# A nanobody against a probable molybdenum cofactor guanylyltransferase

The starting design was a 117-residue nanobody (VHH) modelled against a probable molybdenum cofactor guanylyltransferase from a Marinimicrobia bacterium.

Target sequence: MRYKISCAILAGGRSSRMGKDKALLEVNGKKLVQRVHEKVKNLFAETIVIANKPDALTFLDIPVFPDLIANLGPLGGIYTALKHSSFPQCLVIACDLPFIPEELIRSLCDDAGGYDILSIDFGRGVEPLCAVYHQDCIKMIENQIESKNYKVSDLFDHVTVKIKHVPKGHSDSFYGFFNINTPEDMQKAEMIMKNDEDGR

Starting design: EVQLVESGGGLVQPGGSLRLSCVGSGRDFGLYVVGWYRQAPGQEPEFLARISSTGYAYYADSVKGRFTISRDLAKSTVYLQMDYLKPEDTAVYYCNAERHYHGLSAWGQGTQVTVSS

Numbering is sequential along each chain and follows no antibody scheme. The binder's CDR2 lay across target residues G113 to D116, with S52, S53 and T54 all hydrogen bonded to the target's D116. CDR1 touched target Y115, H158 and T160, while CDR3 reached along the target from F156 to I163. All structures and outcomes here are computed predictions, untested by experiment.

Each variant was compared with its parent, the best design up to that point.

## CDR2 side chains and accompanying CDR3 sites

Y56F removed the hydroxyl from a CDR2 tyrosine that hydrogen bonded to target Q89 and rested against G113, G114, Y115 and H134. This form of the binder was predicted to grip the target far less tightly. It could not be placed reliably. The bond to Q89 may have mattered in this particular background.

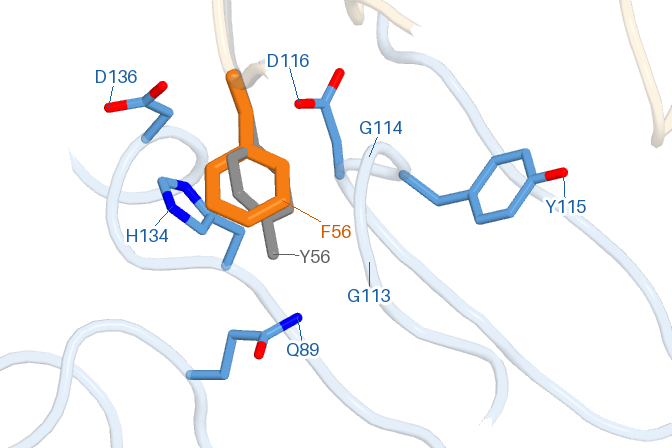
Y56F laid onto the parent's pose, with the old side chain gray, the new one orange and target residues, including Q89, Y115 and H134, blue. Dashes in these pictures mark polar contacts in a single prediction; the discussion ignores those that don't recur across predictions.

S52Q+H100Y changed a CDR2 serine that bonded to target D116 and touched T160, plus a CDR3 histidine that lay against target K162 and bonded to the I163 backbone. The predicted binding outlook was strongly negative. No dependable pose emerged. Both replacements are larger, so crowding was possible, but neither could be singled out.

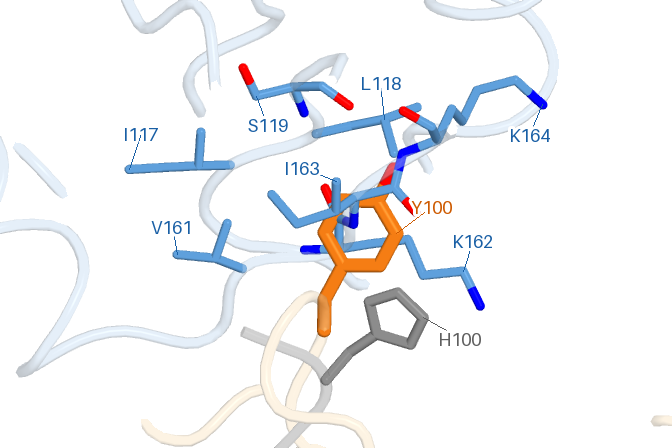
H100Y laid onto the parent's pose, near target V161, K162 and I163.

S52N alone put an amide in place of the hydroxyl that bonded to target D116. Against the parent, the computed binding outcome was a large loss. The binder's placement was uncertain, but the space between target D116 and T160 probably suited a small hydrogen bond donor.

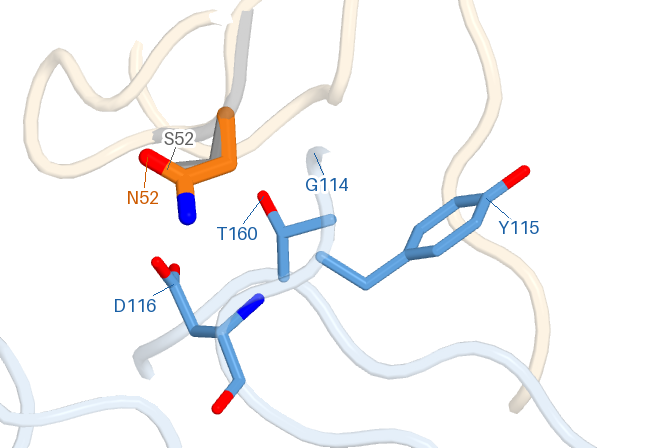
S52N laid onto the parent's pose, beside target Y115, D116 and T160.

S52V+T54S+R99H altered the same serine, a threonine bonded to target D116 and D136, and a CDR3 arginine bonded to the backbone of target D157. The resulting complex was predicted to be far looser than the parent's. It gave no trustworthy contacts. Valine cannot supply serine's hydrogen bond, though the other mutations may also have contributed.

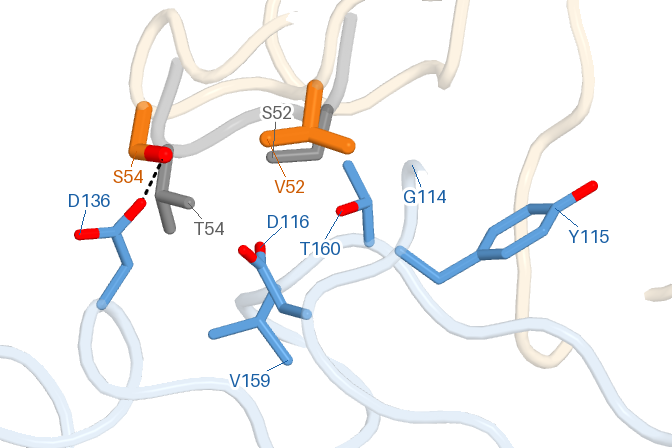
T54S and S52V near target D116, D136 and T160.

G55T+Y101N replaced a CDR2 glycine that grazed target D136 and a CDR3 tyrosine that sat on target F156, V161 and I163. This variant was predicted to bind more tightly and became the parent. T55 made no lasting target contact, while N101 hydrogen bonded to the F156 backbone. Elsewhere, the backbone of binder L31 gained a bond to target T160, binder Y58 left target G114, and binder H102 lost its bond to target D157. Threonine may have adjusted the CDR2 loop, but the two mutations' effects were not separated.

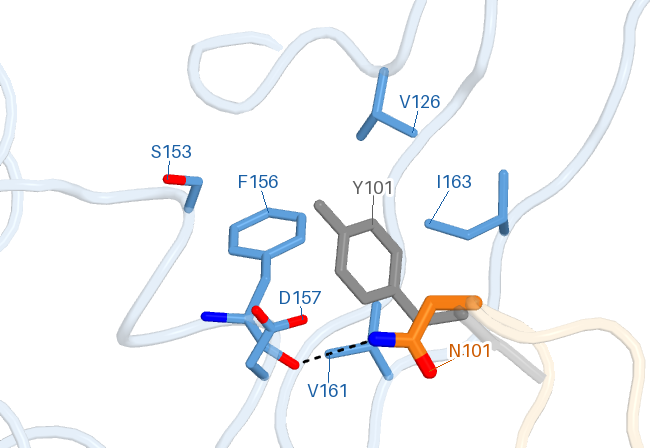
Y101N among target F156, V161 and I163.

## The CDR2 aromatics and sites in the other loops

Y56H+H100Y changed the ring that bonded to target Q89 and covered G113 to Y115, along with the histidine touching target K162. This form was expected to hold the target far less tightly. No reliable pose was found. Histidine may have been too small or polar at position 56, although H100Y could also have been responsible.

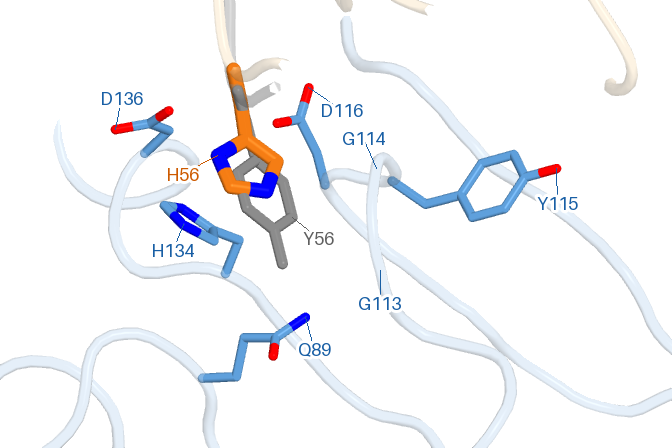
Y56H beside target Q89, G113, G114, Y115 and H134.

Y56R exchanged that same tyrosine, with its bond to target Q89, for a flexible, positively charged side chain. The modelled outlook for binding was strongly negative. The binder again lacked a convincing placement. Glycines leave their backbone exposed, and a flat aromatic ring probably covered target G113 and G114 better than arginine could.

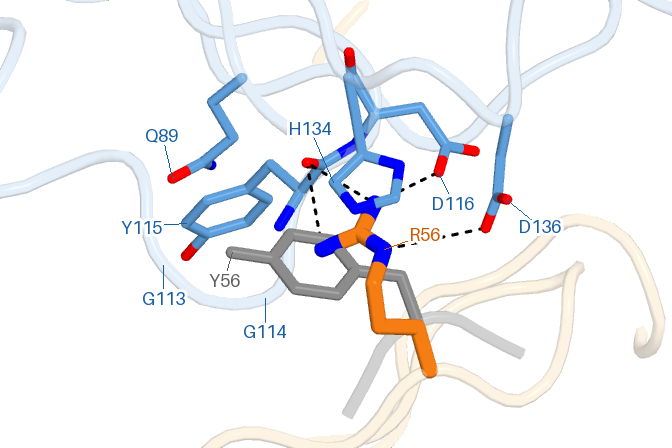
Y56R beside target Q89, G113, G114, Y115 and H134.

Y58F+N101Y+H102L altered a tyrosine touching target G113, the asparagine bonded to the backbone of target F156, and a histidine that only brushed target D157. Relative to the parent, the predicted result for binding was a large loss. F58 still met G113, Y101 lay against target F156, D157 and I163, and L102 had no persistent partner. These contacts did not explain so large a drop.

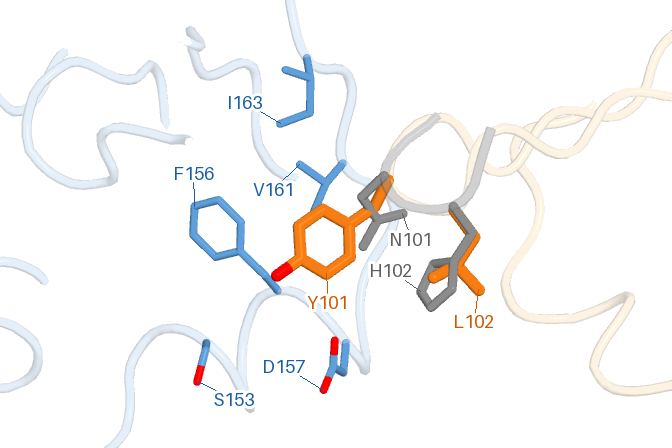
N101Y and H102L near target F156, D157 and I163.

V33A+Y56F+N101Y shortened a CDR1 valine touching target Y115 and T160, removed the hydroxyl bonded to target Q89, and replaced the asparagine bonded to target F156. The complex bearing these mutations was predicted to be tighter, and the variant became the parent. A33 and F56 kept their predecessors' neighbors. Y101 covered target V126, F156, V161 and I163 and formed a backbone-to-backbone hydrogen bond with V161.

Binder E98 also gained a hydrogen bond to target Y115 and a salt bridge with K162. Binder H100 regained its bond to the target's I163 backbone, while binder S52 lost contact with target T160. Since Y56F alone had fared badly, its effect evidently depended on context. The smaller A33 may have let the loops settle differently.

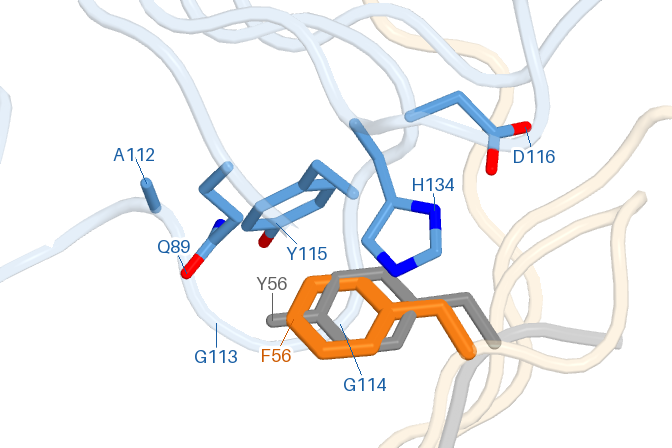
Y56F against target Q89, G113, G114, Y115 and H134.

## Around target Y115, D116 and K162

A33V+T54S restored valine at the site touching target Y115 and T160, and took a methyl from the threonine bonded to target D116 and D136. The variant was predicted to bind less tightly than its parent. S54 kept the hydrogen bonds but no longer nestled against D116. Binder R50 and E98 lost their bonds to target Y115, and binder Y101 lost its bond to target V161. New contacts, from R50 to the backbone of target D111 and from binder S52 to target T160, apparently did not compensate. Either the added bulk or the missing methyl could have been the cause.

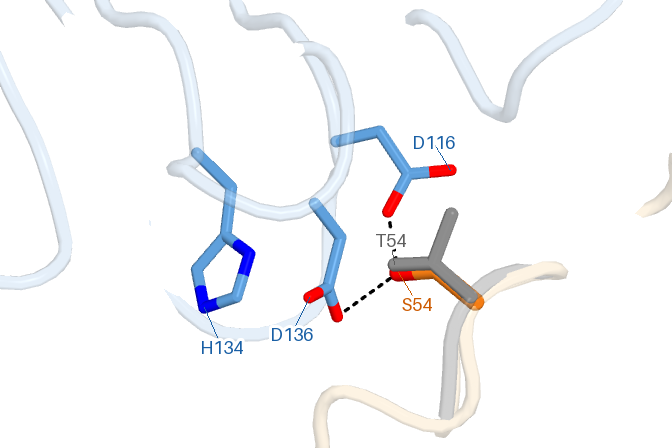
T54S near target D116, H134 and D136.

H100D placed an acid where histidine had touched target K162 and I163 and bonded to the I163 backbone. Compared with the parent, the computed binding outcome was a gain, and the mutation was carried forward. D100 kept the backbone bond and the K162 contact. Its negative charge plausibly suited that lysine, although no salt bridge appeared between them.

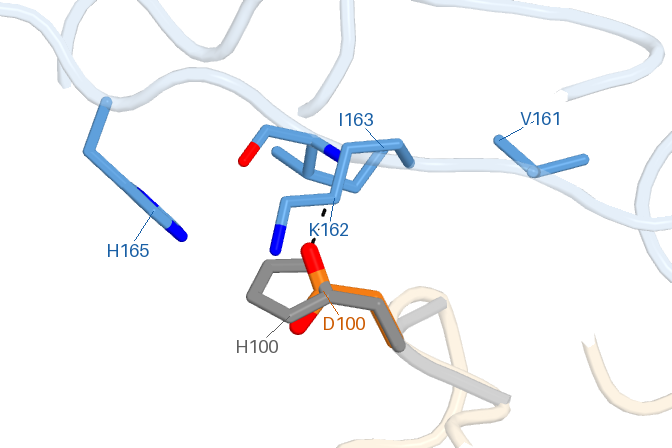
H100D alongside target V161, K162, I163 and H165.

E98A removed the CDR3 carboxylate that hydrogen bonded to target Y115 and formed a salt bridge with K162. The modelled complex was looser than the parent's. A98 made no consistent contact, suggesting that glutamate's reach and charge had helped link the binder to both target segments.

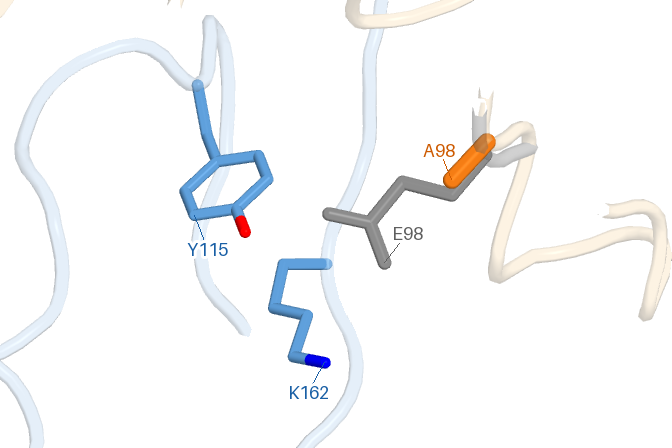
E98A opposite target Y115 and K162.

## The surfaces under binder positions 56 and 101

F56T put a small, branched residue in place of the ring spanning target Q89, G113, G114, Y115 and H134. This form was predicted to grip far less tightly. T56 retained only H134 from that surface and added a hydrogen bond to target D136, which seemingly could not make up for the lost coverage.

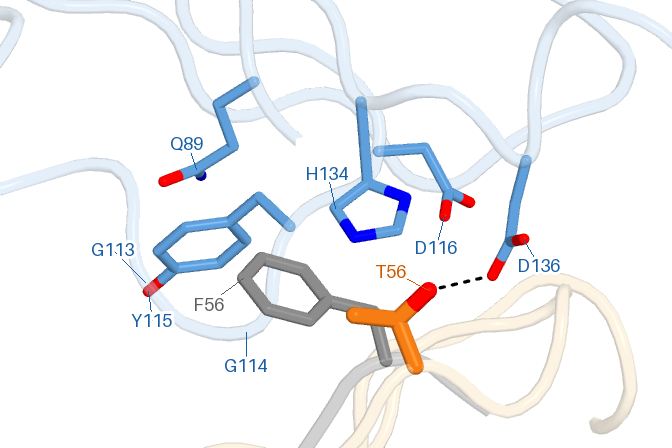
F56T near target Q89, Y115, H134 and D136.

Y101F removed the hydroxyl from the ring lying on target V126, F156, V161 and I163. The predicted binding outlook was about neutral, and the parent was kept. F101 covered the same hydrophobic patch and made a backbone hydrogen bond with V161, so the hydroxyl probably contributed little.

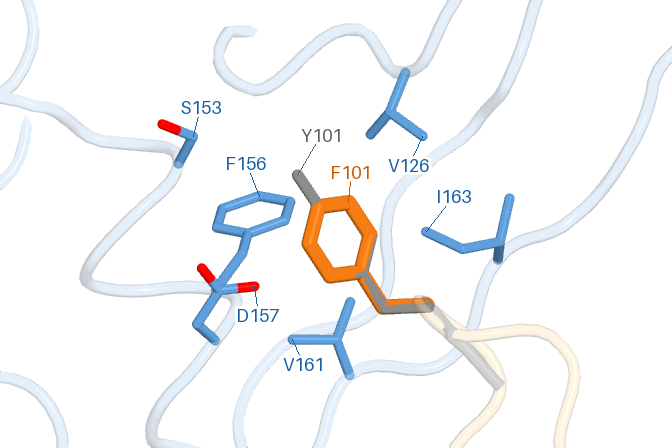
Y101F over target V126, F156, V161 and I163.

F56D introduced a short, charged side chain where the ring covered target Q89, G113 to Y115 and H134. The variant was predicted to bind far less tightly than the parent. D56 reached only H134. Lost ring contact was again the likely cause, perhaps worsened by repulsion from target D116 and D136.

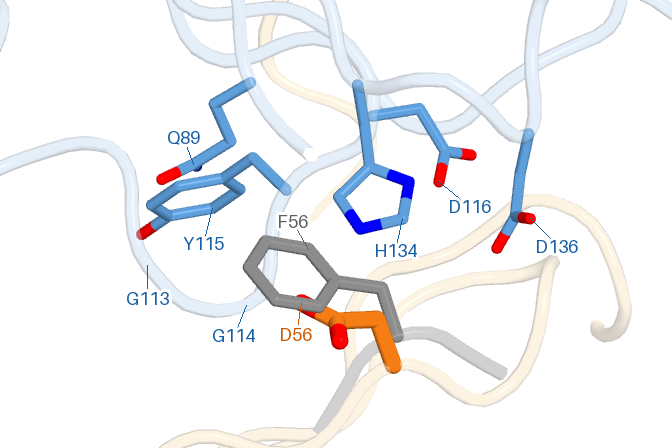
F56D near target Y115, D116, H134 and D136.

## The whole interface

The best design was V33A+G55T+Y56F+H100D, with position 101 back at its original tyrosine. It was predicted to bind far better than the starting design, and its interface was modelled with confidence.

Final design: EVQLVESGGGLVQPGGSLRLSCVGSGRDFGLYAVGWYRQAPGQEPEFLARISSTTFAYYADSVKGRFTISRDLAKSTVYLQMDYLKPEDTAVYYCNAERDYHGLSAWGQGTQVTVSS

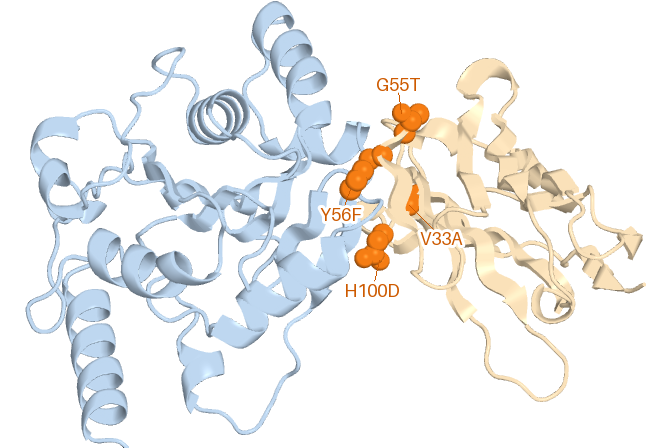
The final complex, with the target pale blue, the binder pale orange and side chains that differ from the start as orange spheres.

In CDR2, the predictions favored an aromatic ring at binder position 56 over target G113 to Y115 and H134: tyrosine in the starting background, phenylalanine in the final one. They also favored keeping small hydroxyl residues at 52 to 54, facing target D116, D136 and T160. In CDR3, they favored acids at 98 and 100 near target K162. Tyrosine and phenylalanine served about equally at 101, although an earlier parent had managed with asparagine. Binder A33 and T55 belonged to favored combinations but were never tested alone.

The predictions argued against threonine, aspartate or arginine at binder position 56, against replacing S52 with anything larger, and against trimming E98 to alanine. Y56H, H100Y, T54S, R99H, Y58F and H102L appeared only in unfavorable combinations, so their individual costs remained unknown.